Target, a DUF6471 domain-containing protein from Alphaproteobacteria: MPEAMIAQRSLPPKPEARKDNPINAQFEDKAKALLRYAMVQKGVGVEELAARLNEMGVQISAGGLANKISRGGFSSAFLLQCMEAMGINLAPLPR

Starting minibinder: SMTREEFEDFLDRMMEANRIVKEGGYDPSYLEYYREIFDMYDRYQQLFKEYLKEYPESELLELLIKFIQINMDFLQNLIDTIEANQ

In silico complex, binder last:
Amino acid sequence: MPEAMIAQRSLPPKPEARKDNPINAQFEDKAKALLRYAMVQKGVGVEELAARLNEMGVQISAGGLANKISRGGFSSAFLLQCMEAMGINLAPLPR
Amino acid sequence: SMTREEFEDFLDRMMEANRIVKEGGYDPSYLEYYREIFDMYDRYQQLFKEYLKEYPESELLELLIKFIQINMDFLQNLIDTIEANQ
């Protein structure tokens, strides 16, 4: 019962408020997929992203970043730091 | 307009949707769940398009809108595939 289920602030009410098969192999952690999508769109690889994160004061090696992306499950805060490091305009979200 | 909480709520809804699709795969009994997830993505996409009018400089909103479309296209193909095999 994650607090995410309280998305009713900005969304229409939710109806629908839902193994090993080929479809499962294609579905990754969507936060990971979104970060990778952004990296492709900005042309920023893991080594460059790690360097930019370090410039922002986020200490992480390229290998550590690659592992964190691969494992998924990183926070929304980390996701937004990565997007900021890539120069993505985050309006209207606060910095 | 979009708040940090709304963005996090969207991410959480997306993660739950992903879990449902991963669980269901090509099982026809999941079709109604997939249609509901498609509708959820459509509502978020329309909402983010409205926010983009207010914040046309937002690259995050543009990314989210495009990423949602990719997911909706995938879901439509999944639904079509399941229906074709019924």
């Amino acid at each position: 019962m994650p607090e995410a289920m309280i998305a009713q602030r900005s969304l229409p009410p939710k109806p629908e408020a839902r193994k090993d098969n080929p479809i499962n192999a294609q579905f990754e952690d969507k936060a990971k997929a979104l970060l990778r999508y952004a990296m492709v769109q900005k042309g920023v690889g893991v080594e460059e992203l790690a360097a930019r994160l370090n410039e922002m004061g986020v200490q992480i090696s390229a290998g550590g970043l690659a592992n964190k992306i691969s494992r998924g499950g990183f926070s929304s805060a980390f996701l937004l730091q990565c997007m900021e490091a890539m120069g993505i305009n985050l309006a209207p979200l606060p910095r | 307009s979009m708040t940090r909480e709304e963005f996090e709520d969207f991410l959480d809804r997306m993660m739950e949707a992903n879990r449902i699709v991963k669980e269901g795969g090509y099982d026809p009994s999941y079709l109604e769940y997939y249609r509901e997830i498609f509708d959820m993505y459509d509502r978020y996409q329309q909402l983010f398009k409205e926010y983009l009018k207010e914040y046309p400089e937002s690259e995050l909103l543009e990314l989210l809108i495009k990423f949602i479309q990719i997911n909706m296209d995938f879901l439509q193909n999944l639904i079509d595939t399941i229906e074709a095999n019924q």

Nothing here has been measured; all structures and effects on binding are model predictions.

## Candidate 1: L63I/F67L

The L63I/F67L variant is expected to bind far more weakly than the starting design. In binder helix 3, L63 lies against target Y37, A38, Q41 and I88, and F67 covers A33, L34 and Y37. After the mutations the pose shifts: I63 reaches only target L34 and Y37, and L67 only L34. Binder K66 and I70 also leave Y37, suggesting that this largely nonpolar patch needs side chains of the right shape as well as hydrophobicity.

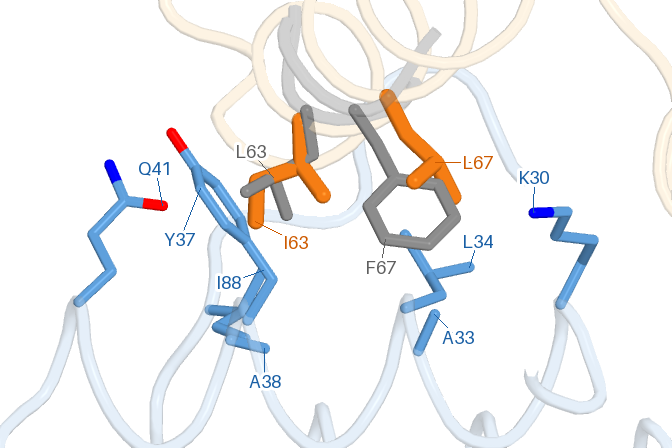
L63I/F67L near target L34, Y37 and Q41, with old side chains gray, new ones orange and target residues blue. In every panel, a dashed line is a polar contact in that particular model; some don't hold up in repeat predictions, and the text doesn't count them.

## Candidate 2: M15T/E59D

M15T/E59D shows improved predicted binding. In binder helix 1, M15 rests on target D29, whereas T15 only grazes K30. At the start of helix 3, the shorter D59 gives up E59's salt bridge to target K42 but keeps its packing on I88 and N89 and its hydrogen bonds to the N89 backbone. The salt bridge appears dispensable, though the contacts do not explain the gain. This becomes the current lead.

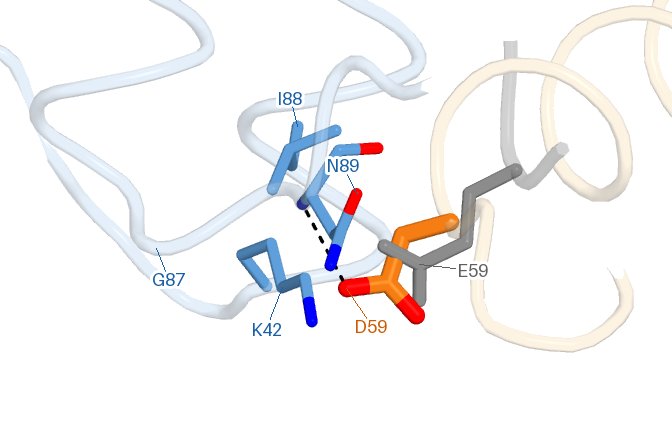
E59D beside target K42, I88 and N89.

## Candidate 3: E23G/F67S

With E23G/F67S in place, modelled binding is much weaker than for the current lead. Binder E23, in helix 1, has only marginal contacts to lose. F67 has more: serine abandons target A33 and Y37 and scarcely reaches L34. The pose moves, and binder I70 again leaves Y37. Losing the ring is the likelier cause, although glycine may also loosen its helix.

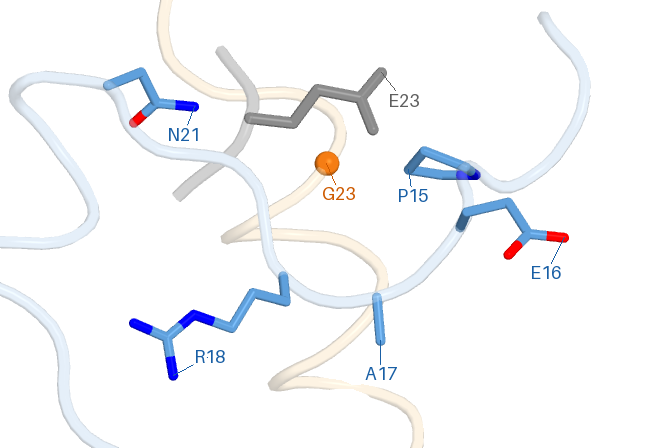
E23G near target P15 and N21.

## Candidate 4: L11E/R13L

The interface of L11E/R13L is predicted to be far worse than the current lead's. Both positions are in binder helix 1. E11 trades leucine's packing on target L79 for a hydrogen bond to S76, while binder E8 loses its own bond to that serine. L13 settles on target I6, where R13 only brushed R9. Putting a charge beside a nonpolar patch plausibly costs more than these contacts return.

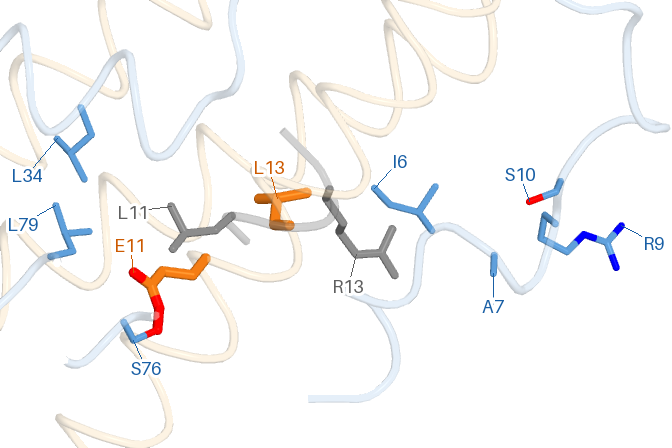
L11E/R13L with target I6, R9, S76 and L79.

## Candidate 5: S1A/M2I

The S1A/M2I variant is predicted to bind more weakly than the current lead. At the binder's N-terminus, residue 1 still touches target P92, and residue 2 still touches P92 and L93. Branched isoleucine may fit less comfortably than flexible methionine, but the unchanged partners leave the loss unexplained.

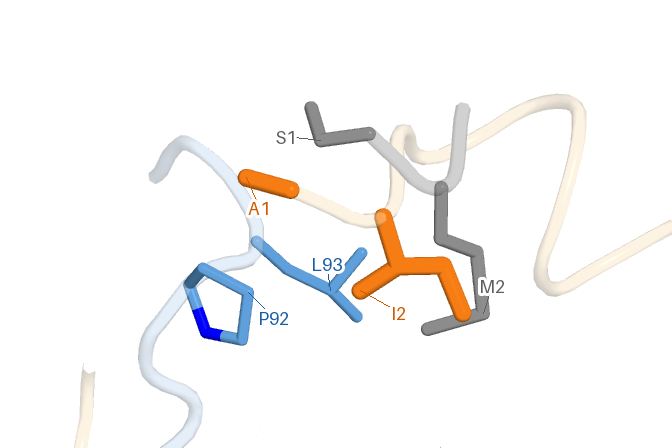
S1A/M2I against target P92 and L93.

## Candidate 6: I37N/N71S

I37N/N71S shows reduced binding in the model. Position 37, in binder helix 2, has no lasting target contact as either residue. In helix 3, N71 hydrogen-bonds to target K30, which the shorter serine hardly reaches. That lost bond could account for the decline, as could an effect of I37N on the binder's fold.

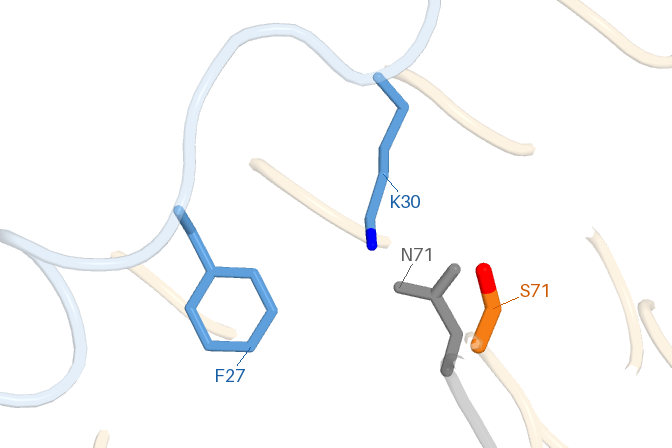
N71S near target F27 and K30.

## Candidate 7: M2F/Y26E

With M2F/Y26E in place, predicted binding is stronger than for the current lead. F2 keeps methionine's partners, target P92 and L93, while binder S1 and L61 withdraw from P92. Binder loop residue 26 goes from grazing target I23 to no stable contact. An aromatic face suits proline and leucine, which may explain the gain, but neither mutation is tested alone. Both are carried forward.

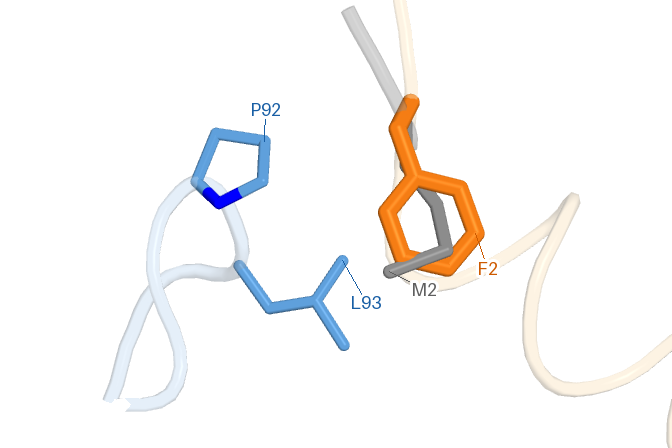
M2F against target P92 and L93.

## Candidate 8: E16L/L64K

The modelled interface of E16L/L64K is far worse than the current lead's. No reliable pose emerges, so the new contacts are unknown. In the lead, binder E16 only skims target K14, while L64 in helix 3 sits against L34. Forcing a charged lysine into that hydrophobic contact is the more probable problem.

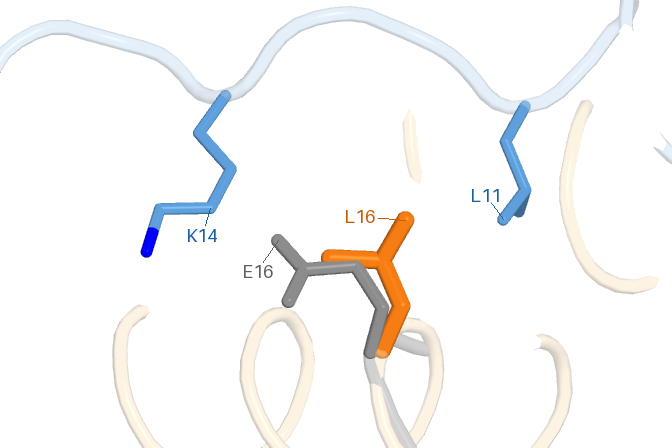
E16L near target L11 and K14, with the variant overlaid on the earlier design's pose.

## Candidate 9: F7V/R13S

The F7V/R13S variant is expected to bind much more weakly than the current lead. F7, in binder helix 1, nestles among target leucines L34, L79, L80 and L93. Valine retains only a faint touch on L93, and the binder repositions. Since binder residue 13 has no persistent contact before or after, an underfilled leucine cluster is the natural inference.

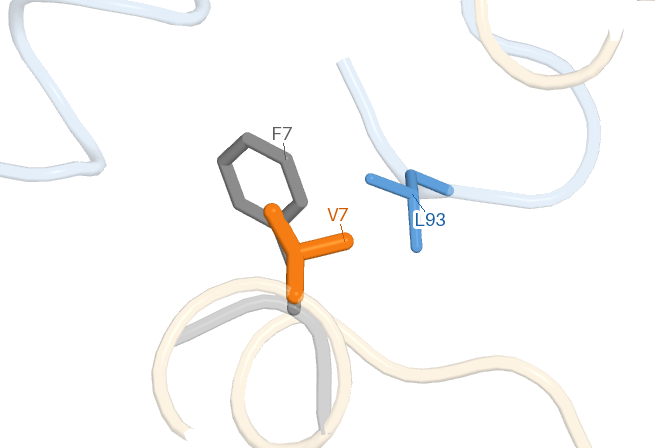
F7V near target L93, with the old binder overlaid on the new pose.

## Candidate 10: F2Y/E16R

F2Y/E16R shows reduced predicted binding. Binder Y2 meets target P92 and L93 just as F2 does, and residue 16 swaps a glancing contact with target K14 for one with Q8. Binder Y55 gains packing on target A91. The added hydroxyl or the charge reversal could be unfavorable, but the contacts show no clear cause.

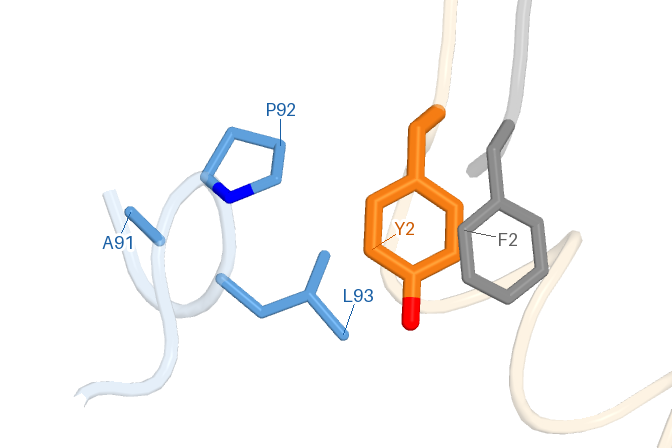
F2Y beside target A91, P92 and L93.

## Candidate 11: F10D/Y33L

With F10D/Y33L in place, computed binding is far weaker than for the current lead. Y33, in binder helix 2, lies along target P12, P13 and K14 and hydrogen-bonds to the backbone of the last two. Leucine loses those bonds and touches P12 and P15 in a shifted pose. In helix 1, D10 forms a salt bridge to target R9, where F10 had no regular partner. That bridge may be poor compensation for losing the tyrosine's bonds and a phenylalanine that could support the binder's core.

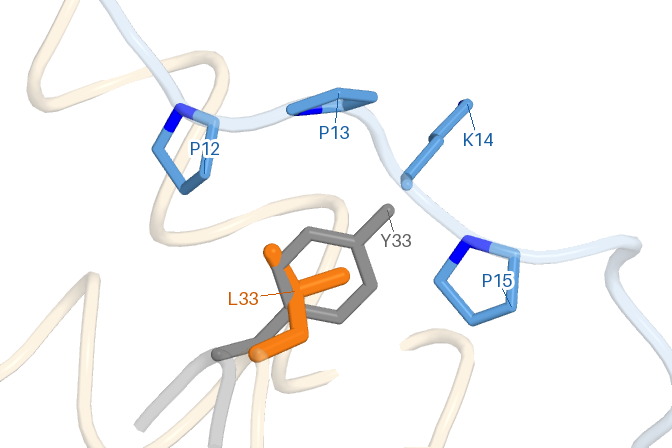
Y33L along target P12, P13, K14 and P15.

## Candidate 12: R4E/R43N

The interface of R4E/R43N is predicted to be about as good as the current lead's. Binder residue 4, in helix 1, rests on target L80 with either charge, presumably through the carbon portion of its side chain. In helix 2, N43 adds only light touches on target I6 and R9, where R43 had no steady partner. The lead is unchanged.

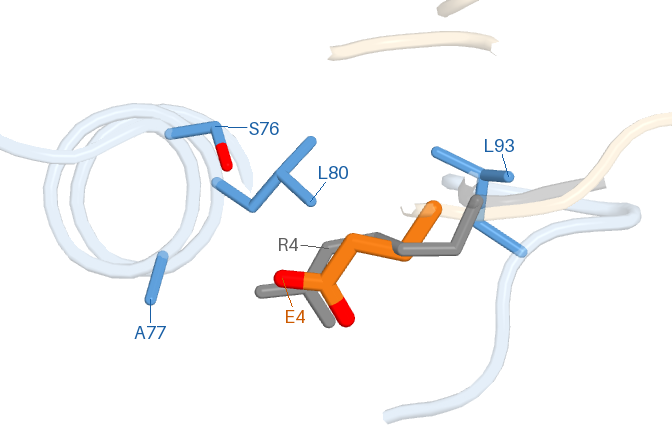
R4E near target S76, L80 and L93.

## Candidate 13: Y33F/S58E

The Y33F/S58E variant is expected to bind far more weakly than the current lead. It yields no dependable pose. In the lead, binder Y33 hydrogen-bonds to the backbone of target P13 and K14, and S58, in the loop before helix 3, to that of A91. Both mutations remove a hydroxyl that can donate such bonds, so either could be responsible.

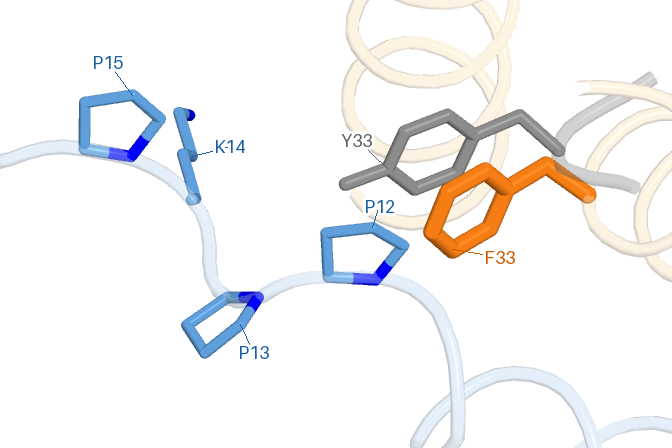
Y33F beside target P12, P13 and K14.

## Candidate 14: F2Y/R43K

F2Y/R43K shows sharply reduced binding in the model. This time the pose changes, and binder Y2 leaves target L93 and only grazes P92. Binder L63 loses target Q41 and gains L34, while residue 43 stays clear of the target. Both F2Y candidates fall behind, hinting that phenylalanine fits better, though each carries a second mutation.

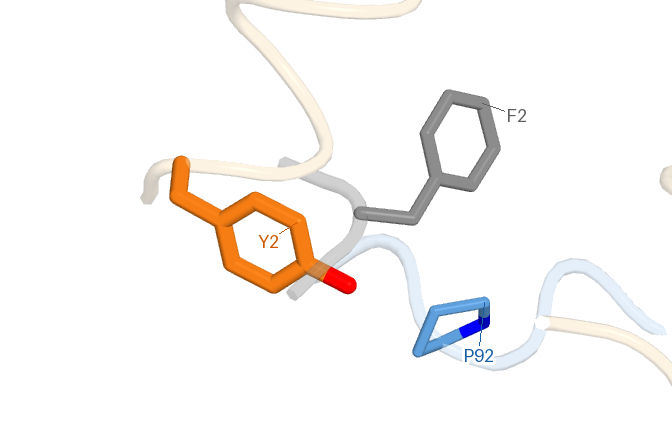
F2Y near target P92, with the old binder overlaid on the new pose.

## Candidate 15: R4L/Y44V

With R4L/Y44V in place, predicted binding is stronger than for the current lead. Binder R4's packing on target L80 gives way to light contacts between L4 and S76, L80 and L93. Residue 44, in helix 2, has no consistent target contact either way. The pose adjusts, bringing binder T15 onto target K30. Leucine may suit its nonpolar neighbors, or V44 may act through the fold. This becomes the current lead.

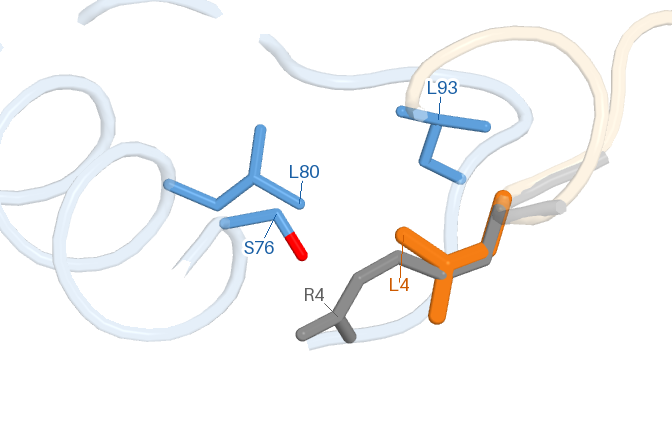
R4L near target S76, L80 and L93, with the old binder overlaid on the new pose.

## Candidate 16: Y33L/L47P

The computed interface of Y33L/L47P is worse than the current lead's. In this lead, neither Y33 nor L47, both in binder helix 2, holds a steady target contact. L33 picks up target P12, but the pose shifts and binder R13 loses target L11. Proline may distort the helix, although Y33L could also contribute.

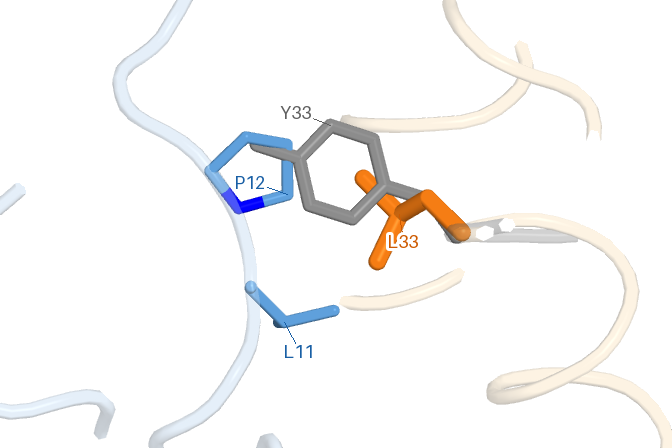
Y33L near target L11 and P12, with the old binder overlaid on the new pose.

## The resulting design

Candidate 15 is the best overall, carrying M2F/R4L/M15T/Y26E/Y44V/E59D. Its interface is modelled with confidence, and its predicted binding is far better than the starting design's.

Final sequence: SFTLEEFEDFLDRMTEANRIVKEGGEDPSYLEYYREIFDMYDRVQQLFKEYLKEYPESDLLELLIKFIQINMDFLQNLIDTIEANQ

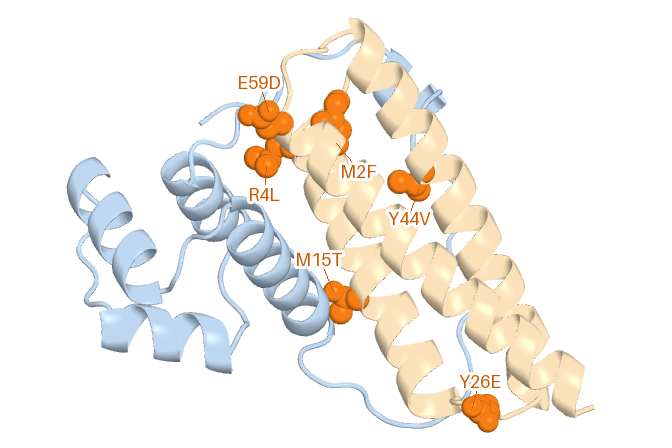
The final complex, with the target pale blue, the binder pale orange and side chains that differ from the start as orange spheres.

## What the target favors

The predictions favor large hydrophobic side chains on binder helices 1 and 3, though paired mutations make single-position preferences tentative. Binder F7 fills the cluster of target L34, L79, L80 and L93. Binder L63, L64, F67 and I70 cover the target helix around L34 and Y37, while L60 meets M83, L90 and L93. Phenylalanine is the preferred residue among those tried at binder position 2, against target P92 and L93.

Polar contacts border this core. Binder S58 and D59 hydrogen-bond to the target backbone at A91 and N89, E8 to S76, N71 to K30, and T15 to the F27 backbone. Binder K22 pairs with target D29.

The predictions argue against shrinking binder F7 or F67, putting charges at 11 or 64, removing hydrogen-bond donors at 58 or 71, and placing proline within helix 2. Every candidate replacing binder Y33 also falls behind, although it has no steady contact in the final pose. A new salt bridge is no guarantee of improvement, and the modelled interface holds up best when its nonpolar packing stays intact.